# Binder variants against an MPN domain-containing protein

The target was an MPN domain-containing protein from Bacteroidota, or possibly one domain of it.

Target sequence: MKSISKSNAGDQLPKELKSTKKAVEYSLSAKVSEFKKMKITSSRDAHEYIRQFYNDDIHIFESVFILLLNRSNHTIGFAKISQGGVSGTVVDVKIICKYAIDSLSCGVIMAHNHPSGNTLPSPQDKQISKKLKEALQWIDIALLDSMIITDQEYYSLADDGVI

Starting binder sequence: GLGEEERNRRLIAEAAATFIRFRVALKGYRDAGEDYDTPEYVAAIAVAKEDTSLIMQVIDNDEVFEKFLEELRKILQ

Folding the sequences together gives this model.
């Protein structure tokens, strides 16, 4: 079957994407992913869902993902924002805002992994999370959490009151 | 110069006005149950497309962004 890439992120979802029981994966175009929509009630729920986005490279590269949630905190979509090297990952607040607006999300959870296994946020992690929260707040979308993911553990900036 | 200030002022006013329309449309979509098969969805996605274009221009410049926030505060009081 031929895969057709379309720029659907800012347009209405195609019929098959409207009816799916699975979360929509957003990129420069939207497509059905393998992940079912799920209600997120805690940072643990979020970690379990987001952990699925990572594979063996969780120990090698830093990758930044966002989780897109509706008003009832169901995961309606997700997007990979960046993948970087050891000195940290570039996070473009503008692209995150674009995905959140385009999906009509009520809430966003940002997550990135630390390949080292260290769950503690850097000053840079805290600053970008606060900047993102402010930007999303002005477009009436909540940054619900910013999480650091390792293979078996997580740190929630929201649970610790950092954001 | 003076032309840039006028362009920024117009951008800020347009972005703020469009953001208000987006908030209204988004609330309508949310109140309709976040249902893709509703006119509220169609309305919200149309405004979202317009709003995204304007917001991305505002965020690029810190001075413009701060003035945009000030304009929003005046409108949302």
């Amino acid at each position: 079957m031929k895969s057709i890439s379309k720029s659907n992120a800012g347009d209405q979802l195609p019929k098959e994407l409207k009816s799916t029981k699975k979360a929509v994966e957003y990129s420069l175009s939207a497509k059905v992913s393998e992940f079912k929509k799920m209600k997120i009630t805690s940072s643990r729920d979020a970690h379990e869902y987001i952990r699925q986005f990572y594979n063996d490279d969780i120990h090698i590269f830093e990758s930044v993902f966002i989780l897109l949630l509706n008003r009832s905190n169901h995961t309606i979509g997700f997007a990979k924002i960046s993948q970087g090297g050891v000195s940290g990952t570039v996070v473009d607040v503008k692209i995150i805002c674009k995905y959140a607006i385009d999906s009509l999300s009520c809430g966003v959870i940002m997550a990135h992994n630390h390949p080292s296994g260290n769950t503690l946020p850097s000053p840079q992690d805290k600053q970008i999370s606060k900047k993102l929260k402010e930007a999303l707040q002005w477009i009436d979308i909540a940054l619900l959490d910013s999480m650091i993911i390792t293979d078996q553990e997580y740190y929630s900036l929201a649970d610790d009151g950092v954001i | 110069g003076l032309g840039e200030e006028e362009r920024n002022r117009r951008l800020i006013a347009e972005a703020a006005a469009t953001f208000i329309r987006f908030r209204v449309a988004l609330k309508g979509y949310r109140d309709a149950g976040e249902d893709y098969d509703t006119p509220e969805y169609v309305a919200a996605i149309a405004v979202a497309k317009e709003d995204t274009s304007l917001i991305m221009q505002v965020i690029d410049n810190d001075e413009v962004f701060e003035k945009f926030l000030e304009e929003l505060r005046k409108i949302l009081q």

All structures and changes in binding described here were computed, not measured.

1. The first step made R30Y+A44F+I45L in the starting binder. R30, on helix 1, had touched target C106 and held target D140 by a salt bridge and a hydrogen bond to its backbone. On helix 2, A44 and I45 had covered target L104, with I45 also reaching target Q12. Swapped in together, the edits severely impaired predicted binding and were dropped. No reliable complex emerged. Losing the charge pair was a plausible cause, as was crowding by the phenylalanine.

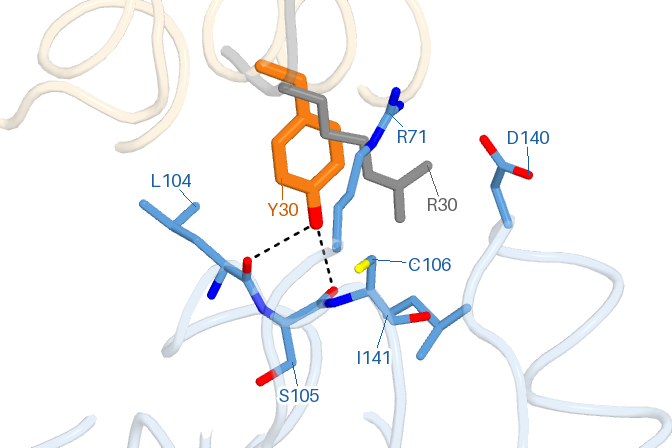
R30Y is shown near target R71, C106 and D140, with the old side chain gray, the new one orange and the target's residues blue. Only one of the repeated predictions is pictured each time, with dashes for its possible hydrogen bonds; the text goes by what most predictions agree on, which may be fewer bonds.

2. R30K+K49D+D60S changed binder residues that had formed salt bridges with target D140, D11 and K94, respectively. The binder ended up weaker in the prediction, and the starting design remained the current lead. The variant's placement was uncertain. Lysine kept the charge at position 30, but aspartate at 49 may have repelled target D11, and serine at 60 had no charge to offer.

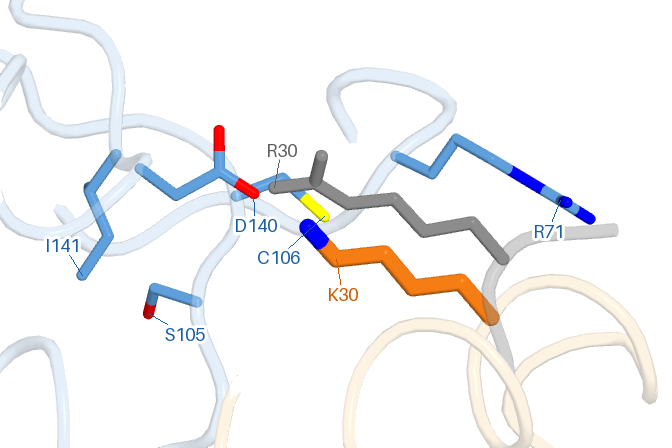
R30K is shown with target R71, S105, C106 and D140.

3. Q77G altered the binder's last residue, which had no persistent contact with the target. Benchmarked against the current lead, the variant ranked about equally for predicted binding and was not kept. Glycine made no lasting contact either, although binder F65 now met target W138. The terminal side chain seemed to contribute little.

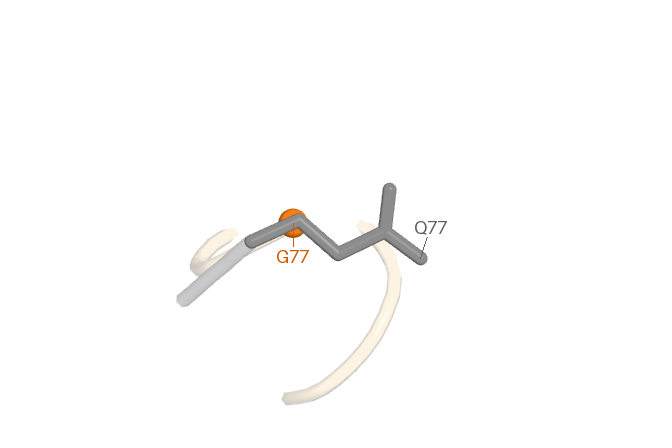
Q77G is shown, with no target residue near enough to draw.

4. Next came I45R+K49F+L69Y. I45 had rested against target Q12 and L104, K49 had paired with target D11, and L69 on helix 3 had touched target W138. With these edits in place, predicted binding was weaker than for the current lead, which stood. No dependable pose was available to explain this, though the edits removed a salt bridge partner and may have put a charge against target L104.

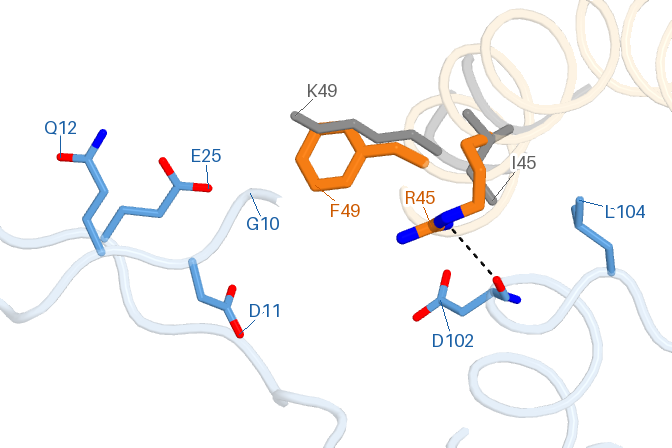
I45R and K49F are shown with target D11, Q12, D102 and L104.

5. In F19V+I45M+E66D, the old F19 on helix 1 had contacted target W138 and I139, I45 had contacted target Q12 and L104, and E66 had no regular partner. Swapped into the current lead, the set greatly boosted predicted binding and was carried forward. V19 kept only target I139, and M45 only target L104. Binder F22 and R23 now also reached target I139, and R23 hydrogen-bonded to the backbone of target W138. Perhaps the smaller valine let helix 1 settle closer, but no single edit could be credited.

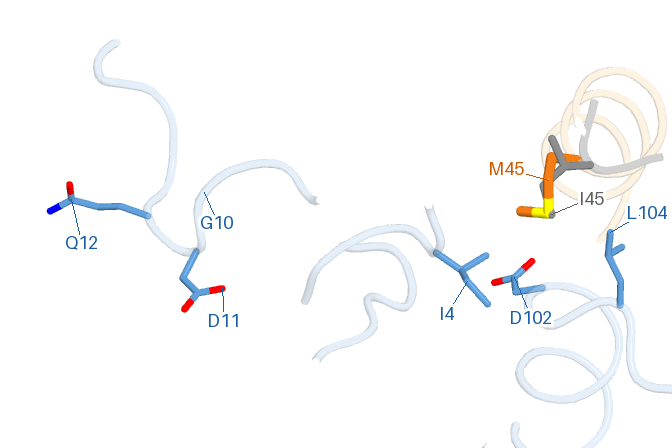
I45M is shown with target D11, Q12, D102 and L104.

6. Y41F removed the hydroxyl from a helix 2 tyrosine that, in the current lead, lay against target L104. The result was a weaker predicted binder, and the edit was dropped. The ring still met target L104, while binder T52 lost contact with target I101. The hydroxyl appeared to matter, though the contacts at position 41 did not show why.

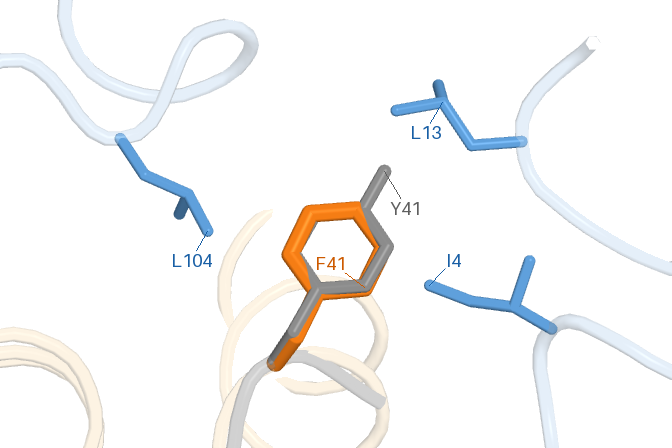
Y41F is shown with target I4, L13 and L104, the old binder laid onto the new pose.

7. L26F+Y36F+Y41R changed L26 and Y41, both bordering target L104, and the loop residue Y36, which then had no stable contact. Against the current lead, the variant ranked far lower for predicted binding and was discarded. It could not be placed with confidence. A bulkier ring and a new charge may both have disturbed the nonpolar fit around target L104.

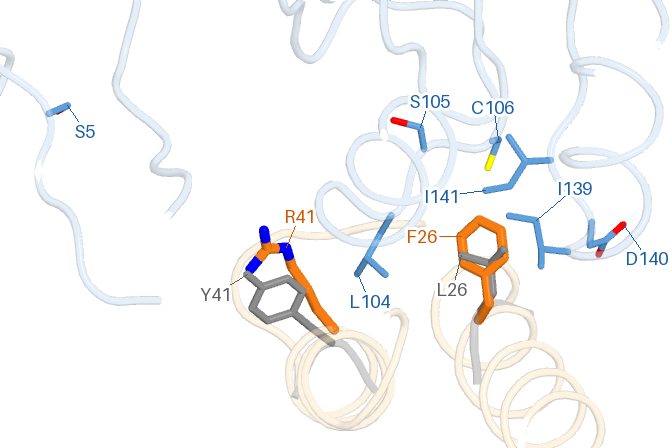
L26F and Y41R are shown with target L104, S105, C106 and I139.

8. This step made Y29F+R30L+Y36M. Y29 had touched target L104, and Y36 had no settled partner. R30 had lain against target R71 and C106, paired with target D140, and hydrogen-bonded to the backbones of target S105 and D140. With these edits, modelled binding was weaker than for the current lead, so none was kept. F29 and L30 preserved the packing and M36 stayed unengaged, but the arginine's polar bonds vanished, as did binder T52's contact with target I101. Those missing bonds were the likeliest cause.

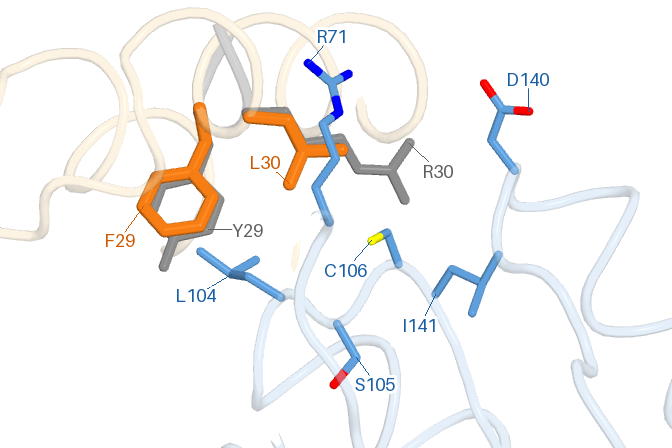
R30L and Y29F are shown with target R71, L104, C106 and D140.

9. R30F+M56S replaced the same arginine, with its network around target D140, and a helix 2 methionine that had leaned on target K94. Introduced into the current lead, the pair sharply impaired predicted binding and was dropped. F30 still touched target R71 and C106, and S56 still touched target K94, but the polar network was gone and binder R23 left target I139. Packing alone seemed insufficient at position 30, although M56S may have shared the blame.

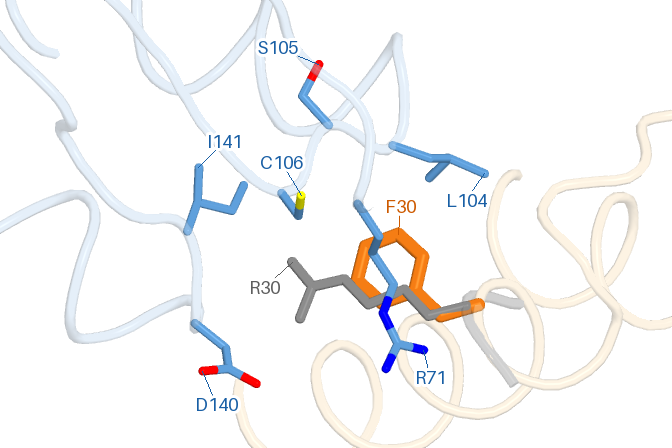
R30F is shown with target R71, S105, C106 and D140.

10. K27R+I59M edited a helix 1 lysine with no consistent target contact and a helix 2 isoleucine that had touched target K94. The binder ended up stronger in the prediction and became the current lead. R27 only grazed target D140, and M59 stayed against target K94. Farther off, binder Y36 met target L13, while Y41 reached target Q12 and hydrogen-bonded to the backbone of target L13. Better seating of that edge may have helped, but the two edits were not separated.

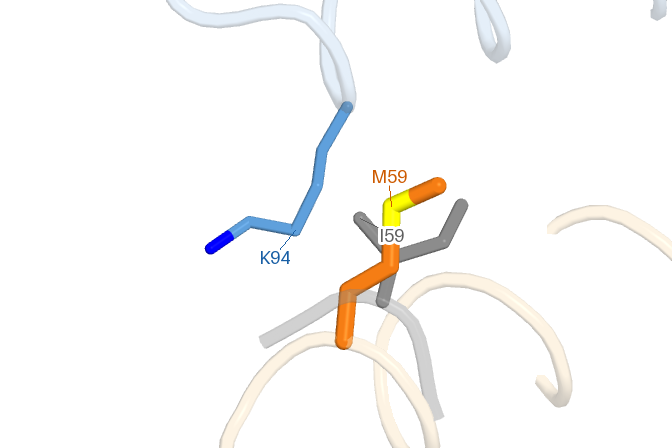
I59M is shown with target K94, the old binder laid onto the new pose.

11. D31E lengthened a helix 1 acid that had formed a salt bridge with target R71. Benchmarked against the current lead, the variant ranked about the same for predicted binding, so D31 stayed. E31 made only glancing contact with target R71, and the bridge from binder K49 to target D11 was also lost. Neither pairing seemed decisive, as is common for salt bridges that compete with water.

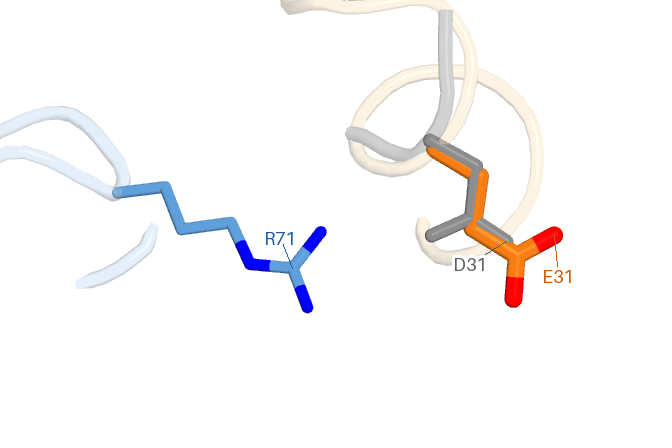
D31E is shown with target R71.

12. In T38L+V42L+T52W, the old T38 had no lasting contact, V42 had just brushed target Q12, and T52 had sat against target K98 while hydrogen-bonding to target D102. With these edits in place, predicted binding was far weaker than for the current lead, which was retained. No trustworthy pose resulted. Tryptophan at 52 was the natural suspect, being much larger and lacking the hydroxyl, but it was not tested alone.

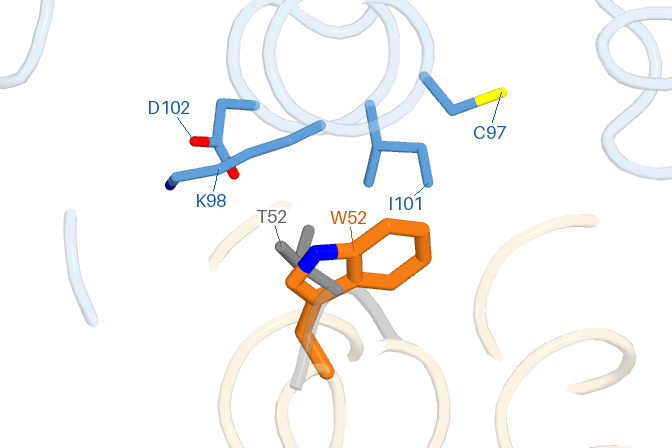
T52W is shown with target C97, K98, I101 and D102, the variant laid onto the earlier design's pose.

13. L26G+E34N followed. L26 had contacted target L104, and E34, in the loop after helix 1, had lain along target N70 and R71 with a hydrogen bond to the latter's backbone. Swapped into the current lead, the pair greatly impaired predicted binding and was discarded. The binding mode was left uncertain. Glycine removes a hydrophobic side chain and tends to loosen helices, while asparagine is shorter than glutamate and neutral, so either edit could have been responsible.

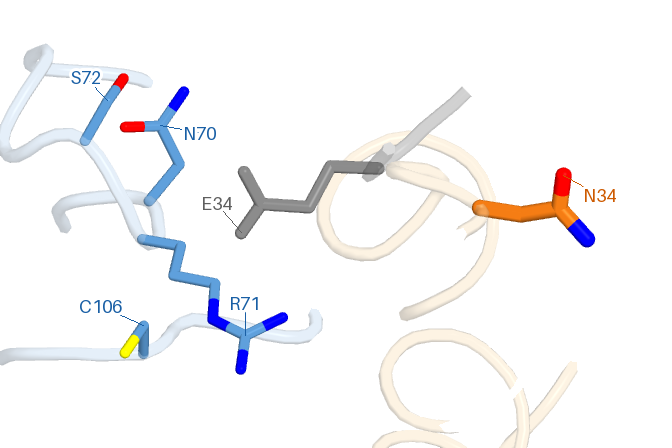
E34N is shown with target N70, R71 and S72, the variant laid onto the earlier design's pose.

14. Y41F+L72F revisited Y41, which by now touched target Q12, K18 and L104 and hydrogen-bonded to the backbone of target L13. L72 on helix 3 had rested on target W138. The binder came out much weaker in the prediction, and both edits were dropped. F41 retained only target L104, and binder Y36 lost target L13 and K18. F72 stayed on target W138, joined by binder F68. As in step 6, the hydroxyl seemed important, here perhaps by securing the neighbouring loop, though L72F may have added to the loss.

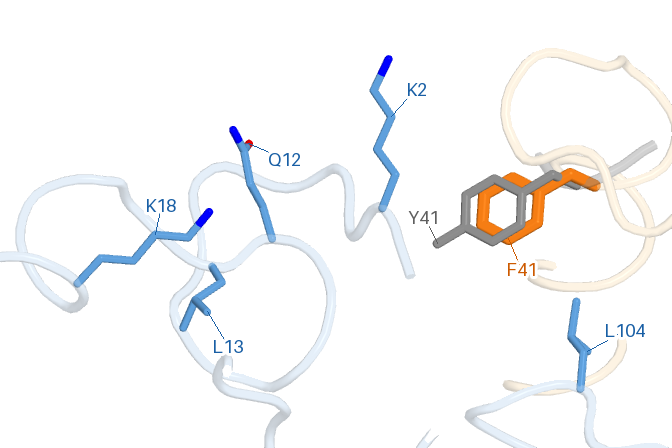
Y41F is shown with target Q12, L13, K18 and L104.

15. V58M changed a helix 2 valine that had no sustained contact with the target. Compared with the current lead, the variant ranked far higher for predicted binding and replaced it. M58 itself scarcely reached target K94. On helix 3, however, F65 now met target V93, L69 met target A135 and D66 formed a salt bridge with target K131, while F22 on helix 1 lost target I139. The benefit was probably indirect, with methionine adjusting how helix 3 lay against the target.

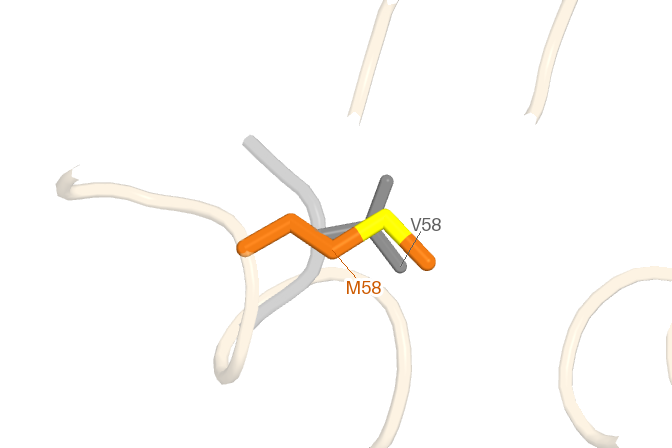
V58M is shown with the old binder laid onto the new pose and no target residue near enough to draw.

16. E34I replaced only the loop glutamate, which had contacted target N70 and R71 and hydrogen-bonded to the R71 backbone. With isoleucine in place, predicted binding was far weaker than for the current lead, so E34 stayed. No convincing complex was obtained. Read alongside step 13, this suggested that the position needed glutamate's reach and carboxylate, which neither isoleucine nor asparagine supplies.

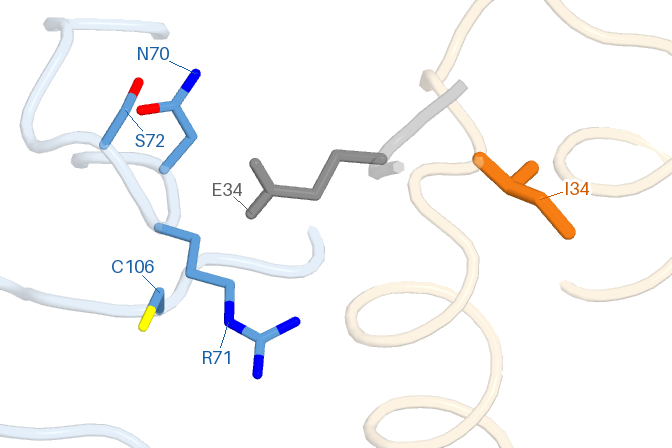
E34I is shown with target N70, R71 and S72, the variant laid onto the earlier design's pose.

17. M59R put arginine where methionine had lain against target K94. Swapped into the current lead, it left predicted binding essentially unaltered and was not adopted. R59 made only marginal contact with target K94, while binder M56 took up packing against that lysine. This neighbour may have compensated, and the flexible arginine could presumably keep its charge clear.

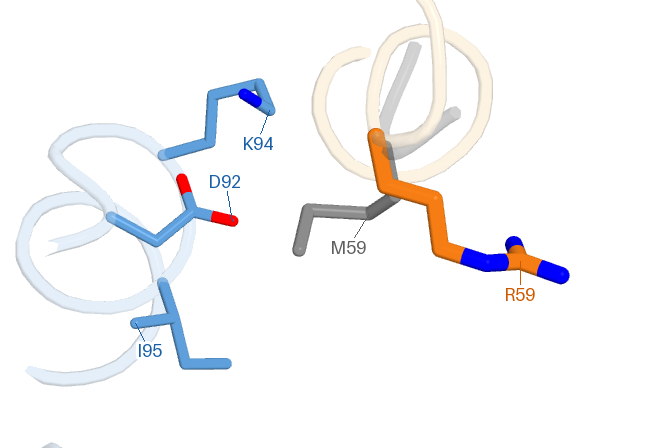
M59R is shown with target D92, K94 and I95.

18. V42A+E70A shortened V42, which had touched target Q12, and E70 on helix 3, which had no regular target partner. The variant was predicted to bind much like the current lead, which was kept. Neither alanine held a contact, suggesting that the valine's touch on target Q12 was dispensable.

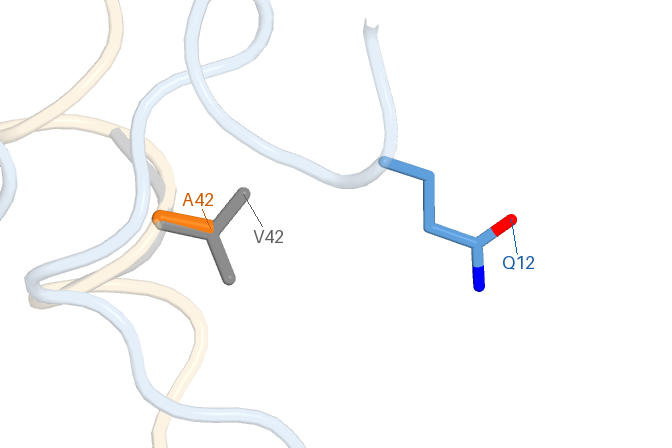
V42A is shown with target Q12.

The best design overall came from step 15. It carried F19V+K27R+I45M+V58M+I59M+E66D and ranked far above the start for predicted binding, with a confidently modelled interface.

Final binder sequence: GLGEEERNRRLIAEAAATVIRFRVALRGYRDAGEDYDTPEYVAAMAVAKEDTSLIMQMMDNDEVFDKFLEELRKILQ

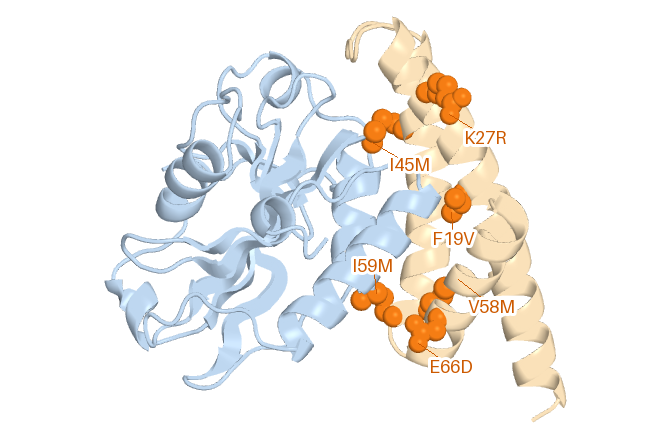
The whole final complex is shown with the target pale blue, the binder pale orange and the side chains that differ from the start as orange spheres.

The predictions favored a hydrophobic centre around target I101 and L104, supplied by binder F22, L26, Y29, Y41, A44, M45, A48 and T52. Beside it, V19 and R23 covered target I139, and helix 3 offered nonpolar side chains: F65 to target V93, L69 to target A135, and L72 and L76 to target W138. Methionine at binder position 58 was the only gain traced to a single edit, and it apparently worked through that helix. Valine at 19, arginine at 27, methionine at 45 and 59, and aspartate at 66 were favored only as parts of sets. In the final model, R27 paired with target D140 and D66 with target K131.

Around that centre, the predictions favored polar side chains able to bond to the target's backbone: glutamate at binder position 34 for target R71, tyrosine at 41 for target L13, and arginine at 30 for target S105 and D140, where it also formed a salt bridge. Single edits supported the first two. Every variant lacking R30 ranked lower too, though each carried other edits. The predictions argued against stripping these polar groups and, less directly, against glycine at 26 or large aromatic rings at 26, 44 and 52. They tolerated the edits tried at 31, 42, 70 and 77, as well as arginine at 59.